# A nanobody against a Chloroflexota glutaredoxin

Our starting design was a nanobody set against a largely hydrophobic face of a glutaredoxin from Chloroflexota. The structures were all computed, so take every effect on binding as a prediction, not a measurement.

The target: MNARKQRIGAEEAWQMLSQAKEVYVVNGRKIQHWQPDETNKEAILAKAIGRSGNLRAPTIKIGDSYIVGFNEALYEEMM

The starting nanobody: QVQLVESGGGLVQAGGSLRLSCAASGRTSSILIMAWFRQAPGKEREFVAAVVGNILTLYADSVKGRFTISRDNAKNTVFLQMNSLKPEDTAVYYCAALTPLSLRIGDDDFDYWGQGTQVTVSS

Predicted complex (target, then binder):
């Protein structure tokens, strides 16, 4: 099995996220939401970047919105 | 495999309402996102609405306040209630589903698609 891990640091993550109209960051059942601009960049990255310094996975773009860190733990509990 | 079947399309006067349904069958337990897209003749397919894991609903700006996406609690069925319909809403409407195994980014990056249902809004 050839798995490719995608590592996206904070600078590249911002270039991606700032292009969206809305950014949602998920932690468990909590969701924070911003319309990205320079005033909220630091707040967004504080939540969107994990301990590794990389953009949290998964990250999904739907319409004009990014959803970061959708909780895969929900799948494991539902099993 | 997941199969998606849309229903509820038809002809309606401007200002009217329609309710679309999308029934998912097969290996449905892993579906994370269900969404509606639409494609009018000569145009690219565009996002309409999505429901993400029962915790988030998203809408295109062009339909906010007029369309409502919902998901049946016990079933793998998603609905699109379309109110205040306009001629520019005329399109083939597609149901789409995404499982959590996708790490790709993009509007058209859904794993499963239905065959579509025609909605025609006359003036």
């Amino acid at each position: 099995m050839n798995a490719r891990k995608q590592r996206i640091g904070a600078e590249e993550a911002w270039q991606m996220l700032s292009q969206a109209k809305e950014v949602y960051v998920v932690n468990g059942r909590k969701i924070q939401h911003w319309q990205p601009d320079e005033t909220n960049k630091e707040a967004i990255l504080a939540k969107a970047i994990g301990r590794s310094g990389n953009l949290r996975a998964p990250t999904i773009k739907i319409g004009d919105s990014y959803i970061v860190g959708f909780n895969e733990a929900l799948y494991e509990e539902m099993m | 495999q997941v199969q998606l079947v849309e229903s509820g399309g038809g002809l309606v006067q401007a200002g009217g309402s329609l309710r679309l349904s999308c029934a998912a069958s097969g290996r449905t337990s892993s579906i994370l996102i269900m969404a509606w897209f639409r494609q009018a003749p000569g145009k690219e397919r565009e996002f309409v609405a999505a429901v993400v894991g029962n915790i988030l609903t998203l809408y295109a700006d062009s339909v906010k306040g007029r369309f409502t996406i919902s998901r049946d609690n016990a079933k793998n069925t998603v609905f699109l209630q379309m109110n205040s319909l306009k001629p520019e809403d005329t399109a083939v409407y597609y149901c789409a589903a995404l499982t959590p195994l996708s790490l790709r980014i993009g509007d058209d990056d859904f794993d499963y698609w239905g065959q579509g249902t025609q909605v025609t809004v006359s003036s």

Numbering runs sequentially along each chain, without an antibody scheme. In CDR1, Leu32 lay on target Phe70 and Tyr75, and Ile33 on target Ile60 and Ile62. In CDR2, Val52 and Ile55 met target Phe70, while Leu56 and Leu58 covered strand residues including target Tyr24 and Ile67. CDR3 reached target Pro58, Ile60 and Tyr75, and framework Asp61 formed a salt bridge with target Lys21.

Each variant was built on the best design so far, and its mutations were kept only if it ranked higher.

## V52I/G53L

With V52I/G53L, the binder was predicted to perform like the starting design. In CDR2, Leu53 settled against target Val26, Phe70 and Leu74, but position 52 gave up its packing on target Phe70, and Leu58 left target Ile62. The gains and losses may have cancelled.

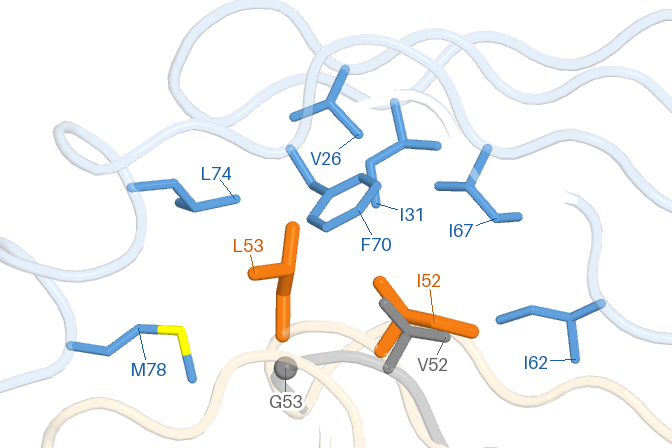
V52I/G53L near target Val26, Ile67, Phe70 and Leu74, with old side chains gray, new ones orange and target residues blue. Each close-up shows one of several predicted models, with close polar atoms joined by dashes; the text follows the consensus of the predictions, so the two can differ.

## S30G/I105K

Against the best design so far, S30G/I105K likely tied on binding. The pose shifted, and CDR3's Lys105 skimmed the target's N-terminus, while Gly30 in CDR1 grazed target Tyr75. Neither original side chain had been firmly engaged, so perhaps there was little to lose.

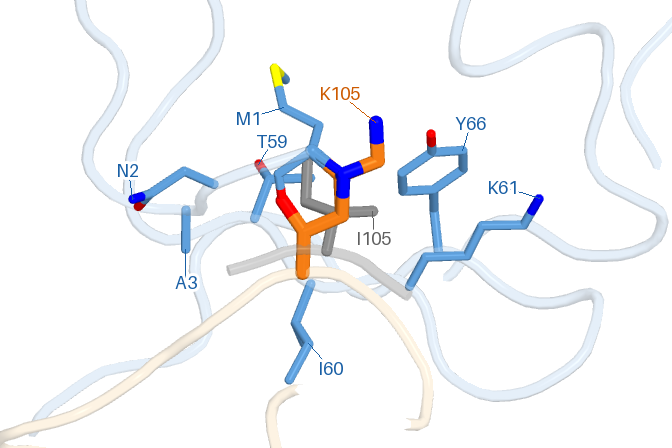
I105K near target Met1, Asn2, Ala3 and Ile60.

## L58A/R104S

Under L58A/R104S, predicted affinity fell sharply. No reliable pose emerged, leaving no new contacts to inspect. Leu58 had covered target Tyr24, Ile62 and Ile67, whereas CDR3's Arg104 had only brushed target Thr59. That made the lost leucine the likelier cause, though this pair couldn't establish it.

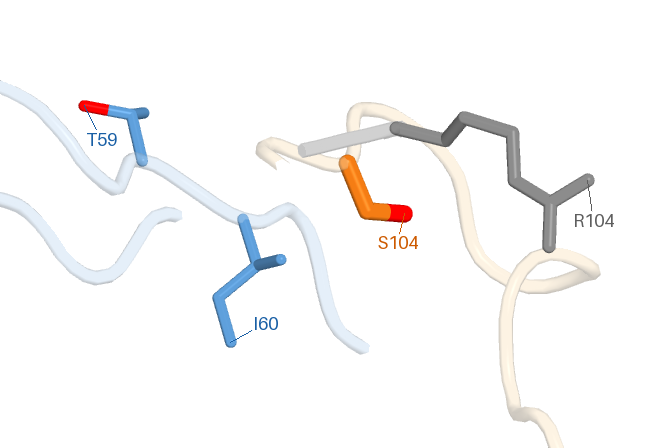
R104S near target Thr59 and Ile60.

## V52I/R104G

V52I/R104G was modelled as matching the best design so far. Ile52 kept target Phe70 and added Ile62, while Gly104 stayed lightly against the target's strand at Thr59. The arginine side chain therefore seemed dispensable here.

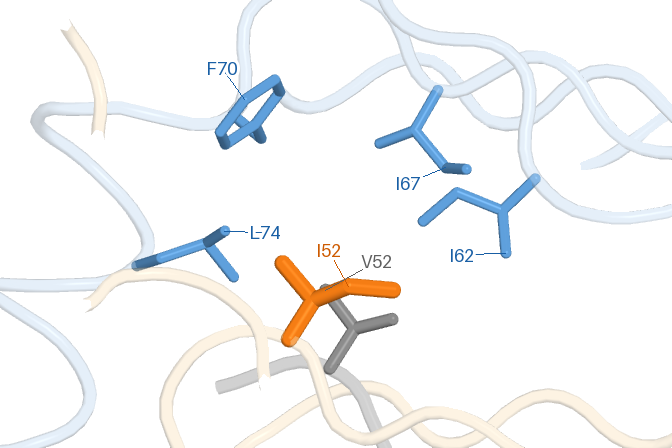
V52I near target Ile62, Ile67 and Phe70.

## G53H/L98I

G53H/L98I probably drew level on binding. His53 rested on target Ala73 and Leu74, and CDR3's Ile98 added target Phe70 to its contact with Ile60. Meanwhile, Val52 came off target Phe70 and Pro100 off target Tyr75. Again, filling position 53 seemed to trade contacts.

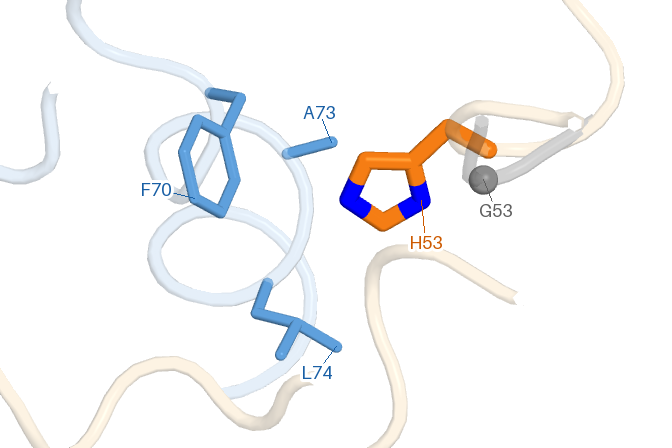
G53H near target Phe70, Ala73 and Leu74.

## L32A/I55V

Under L32A/I55V, expected affinity held steady. Even as alanine, position 32 reached target Phe70 and Tyr75. Val55 only brushed target Ile31 and Leu74, but Asn54 gained a hydrogen bond to the backbone of target Glu77, which may have compensated.

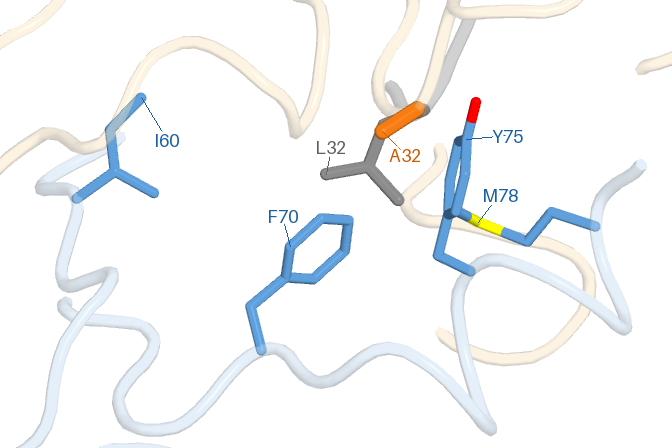
L32A near target Phe70 and Tyr75.

## I55L/D107Y

With I55L/D107Y, the binder's predicted performance was about the same. Leu55 stayed on target Ile31 and exchanged target Phe70 for Leu74, one hydrophobic partner for another. In CDR3, Tyr107 only grazed target Lys61, as the aspartate had.

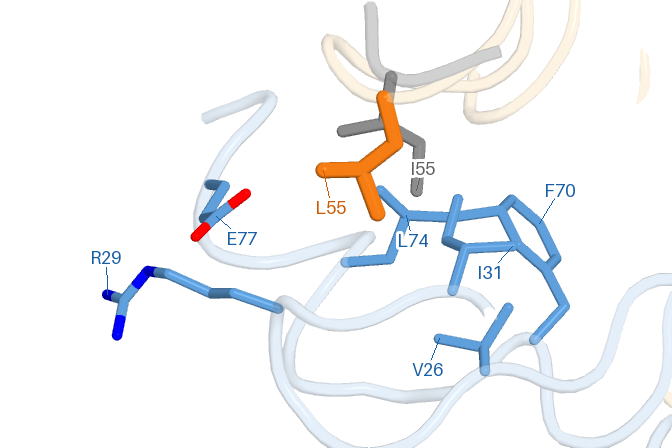
I55L near target Ile31, Phe70 and Leu74.

## I55L/L56K

Against the best design so far, I55L/L56K likely lost on binding. Lys56 still lay along target Tyr24 and Ile31 but missed Ile67. Leu55 merely brushed target Arg29, and Leu58 left target Ile62. Since I55L had just been tolerated, I suspect the lysine, a charged group on a hydrophobic patch.

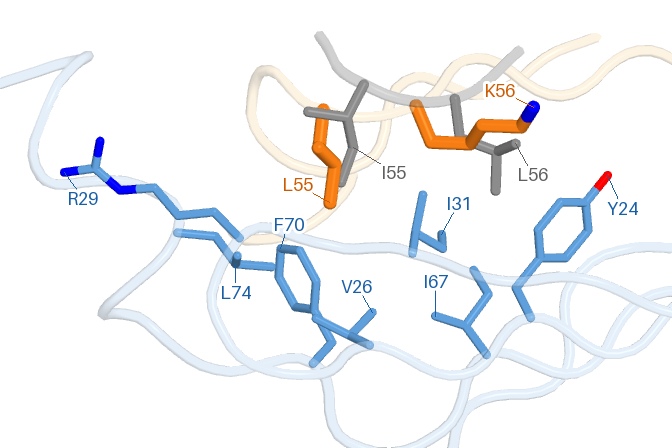
I55L/L56K near target Tyr24, Arg29, Ile31 and Ile67.

## L58R/L103R

Under L58R/L103R, computed affinity went down. Arg58 formed a salt bridge with target Glu22 and a hydrogen bond to target Tyr24, yet abandoned target Ile62 and Ile67. In CDR3, position 103 lost target Pro58 and found no stable partner. The polar gains apparently didn't repay the lost hydrophobic packing.

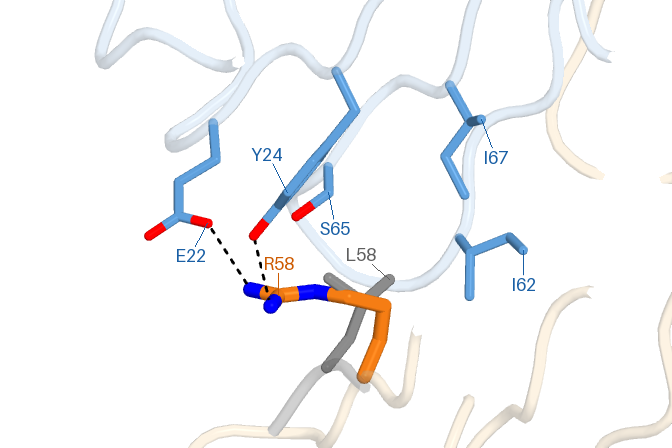
L58R near target Glu22, Tyr24, Ile62 and Ile67.

## L58E/R104K

L58E/R104K was predicted to fall far short of the best design so far. Glu58 hydrogen-bonded to target Tyr24 and Ser65, but it too let go of target Ile62 and Ile67. Lys104, like the arginine, made only glancing contact. With either charge faring badly, position 58 appeared to need a nonpolar side chain.

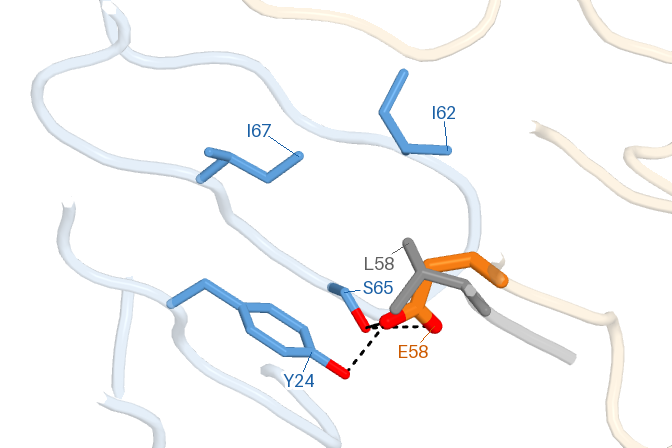
L58E near target Tyr24, Ile62, Ser65 and Ile67.

## A50S/V52G

A50S/V52G likely lost ground on binding. In CDR2, Ser50 brushed target Ile62 just as alanine had, but glycine left position 52 without a side chain for target Phe70. Leu56 moved onto that ring and off target Tyr24, and Pro100 lost target Tyr75. Emptying position 52 plausibly unsettled its neighbours.

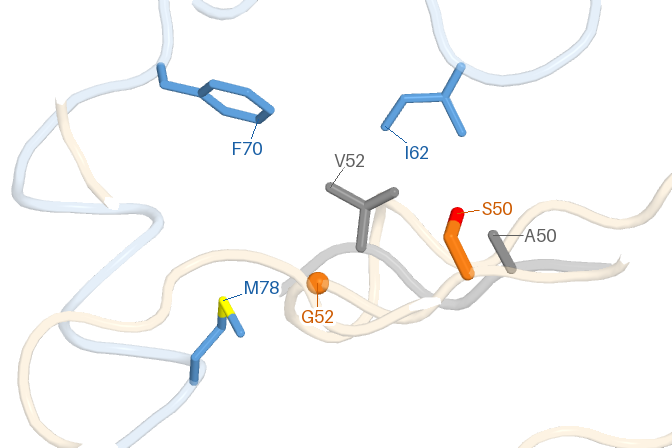
A50S/V52G near target Ile62, Phe70 and Met78.

## L56Y/L98F

Under L56Y/L98F, modelled affinity dropped. Phe98 held target Ile60 and added Phe70, much as isoleucine had in a neutral variant. Tyr56, however, kept only target Ile31, losing Tyr24 and Ile67. The rigid ring probably fitted these strands less well than leucine.

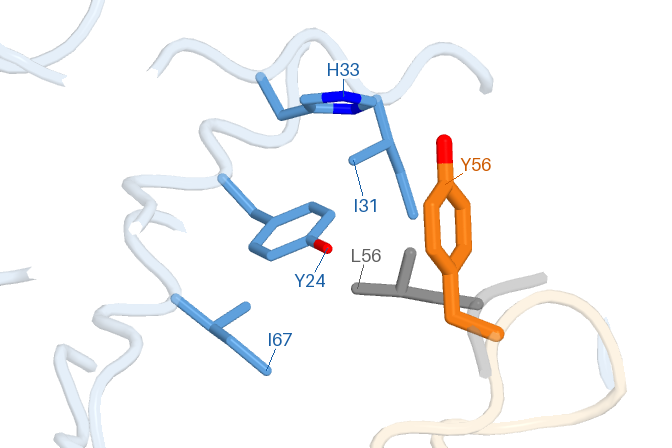
L56Y near target Tyr24, Ile31 and Ile67.

## A50F/P100F

With A50F/P100F, the binder was expected to underperform the best design so far. Phe50 reached target Ile62 and Ile67, and Phe100 stayed on target Tyr75, while Leu58 lost target Ile62. Crowding is conceivable, but the contacts didn't clearly explain the decline.

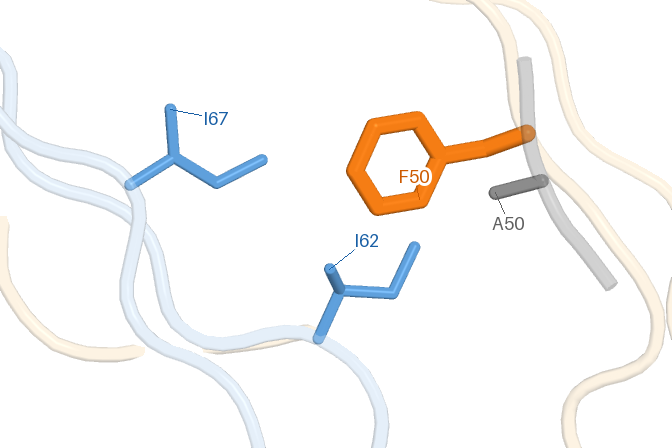
A50F near target Ile62 and Ile67.

## S30P/P100Q

S30P/P100Q likely won on binding, and it became the best design so far. Where serine had made no lasting contact, Pro30 nestled against target Met78 and Met79. Gln100 gave up target Tyr75, while Ile55 gained target Leu74 and Leu58 gained target Ser65. Proline offers a nonpolar ring and may have stiffened CDR1, though neither mutation was tested alone.

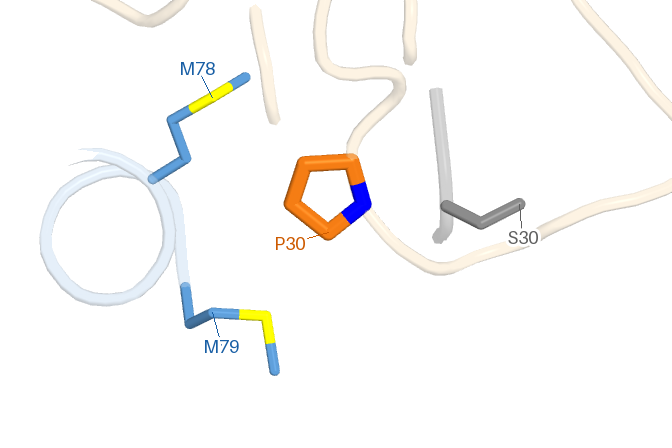
S30P near target Met78 and Met79, with the old binder laid onto the new pose.

## L56E/L103I

Under L56E/L103I, predicted affinity plunged relative to that new best. Ile103 packed against target Ala57 and Pro58, but Glu56 retained only target Ile31, losing Tyr24 and Ile67. Leu58 slipped off target Ile62 and Ser65, and framework Asp61 approached the like-charged target Glu22, which paired with the binder's Lys64. A carboxylate probably suited the hydrophobic patch poorly.

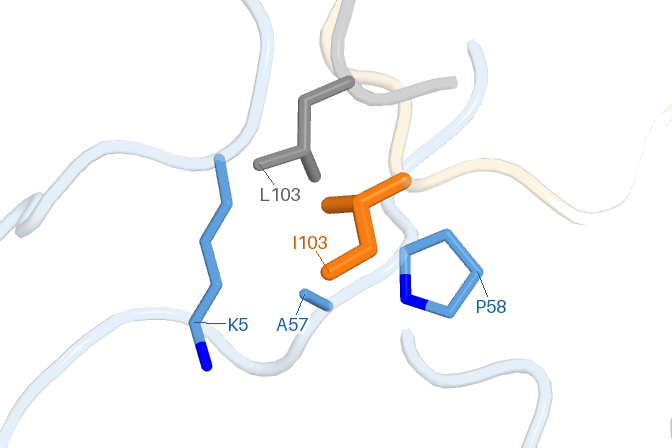
L103I near target Lys5, Ala57 and Pro58, with the old binder laid onto the new pose.

## N54E/L58S

N54E/L58S was computed to trail the best design so far by a wide margin. Position 54, in CDR2, touched the target only lightly before and after. Ser58 lost target Tyr24 and just skimmed Ile62 and Ser65. Serine was presumably too short and polar to replace the leucine.

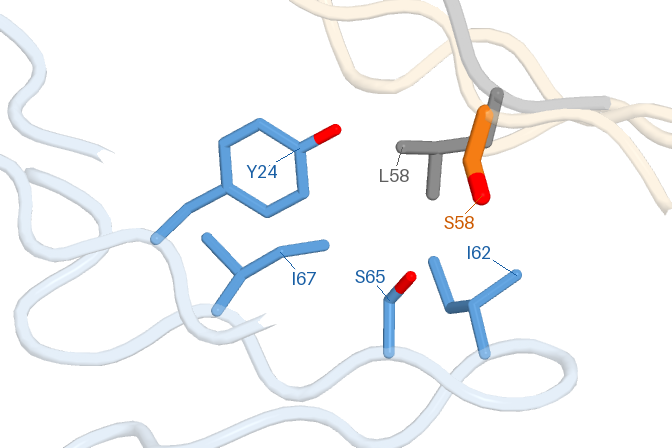
L58S near target Tyr24, Ile62, Ser65 and Ile67.

## V52L/I55V

V52L/I55V likely came out ahead on binding, and it was carried forward. Valine at 52 had packed only on target Phe70, whereas leucine spanned target Ile62, Ile67 and Phe70. Val55 kept target Ile31 and swapped Leu74 for Met78. Pro30 shifted from target Met78 to Tyr75, and framework Asn73 reached target Met79. I55V had earlier appeared in a tie, so leucine's reach is an attractive but unproven explanation.

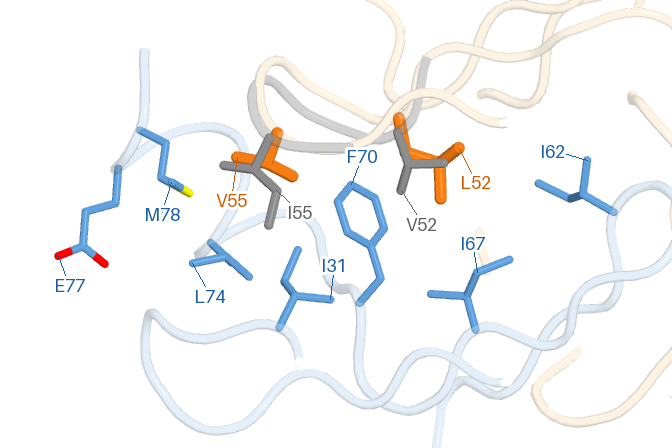
V52L/I55V near target Ile31, Ile62, Ile67, Phe70 and Met78.

## P30G/R104N

Under P30G/R104N, expected affinity declined. Gly30 lost proline's hold on target Tyr75 and Met79, and position 104 lost a backbone-to-backbone hydrogen bond with target Thr59. Leu52, Val55 and Asn73 also shed contacts. This fitted a useful role for the proline, although either mutation could have contributed.

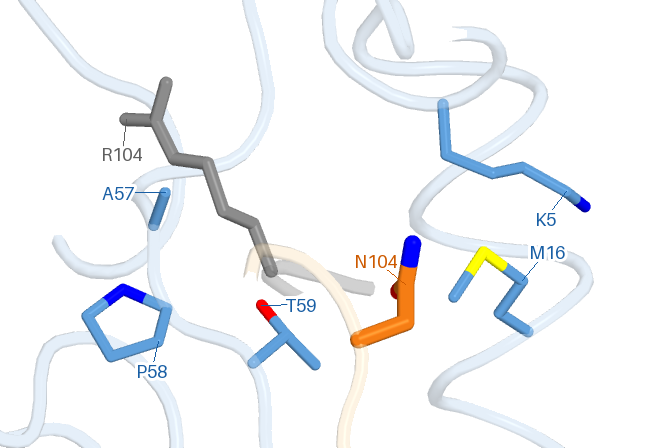
R104N near target Lys5 and Thr59.

## The final design

The best design overall carried S30P/V52L/I55V/P100Q. It was predicted to bind far better than the start, with a confidently modelled interface.

Its sequence: QVQLVESGGGLVQAGGSLRLSCAASGRTSPILIMAWFRQAPGKEREFVAAVLGNVLTLYADSVKGRFTISRDNAKNTVFLQMNSLKPEDTAVYYCAALTQLSLRIGDDDFDYWGQGTQVTVSS

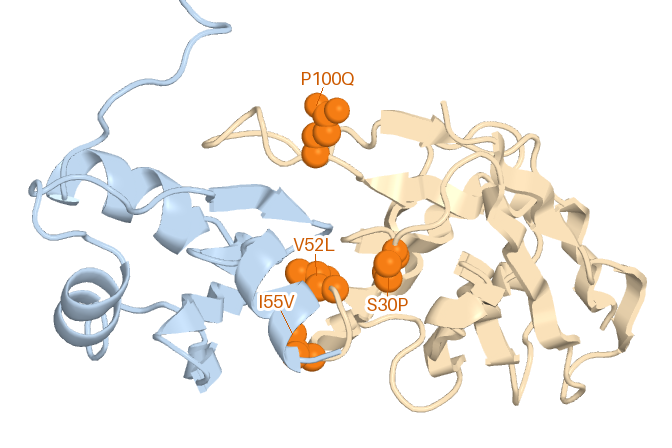
The final complex, with the target pale blue, the binder pale orange and side chains that differ from the start as orange spheres.

## What this target wants

The predictions favor aliphatic side chains over the target's hydrophobic face, with CDR2 at the centre. They favor leucine at binder position 56, against target Tyr24, and at 58, against target Tyr24 and Ile62. Every variant replacing either fared worse, though always alongside a second mutation. Position 52 did best as a leucine bridging target Ile62, Ile67 and Phe70, while 55 accepted valine, isoleucine or leucine near target Ile31.

Around that centre, the models favor proline at binder position 30, against target Tyr75 and Met79. In the final design, Ile33, Phe47 and Phe110 also converged on target Ile62, and Asp61 retained its salt bridge to target Lys21. CDR3 contributed nonpolar packing through Leu101 and Ile105, plus a hydrogen bond from the backbone at 104 to target Thr59.

The predictions argue against charge at binder positions 56 and 58, tyrosine at 56, small residues at 58 and glycine at 52. Extra bulk at 50, 53 or 98 brought new contacts but no predicted gain. Above all, they favor keeping the hydrophobic cover on the target's strands, even when a salt bridge or hydrogen bond is on offer in exchange.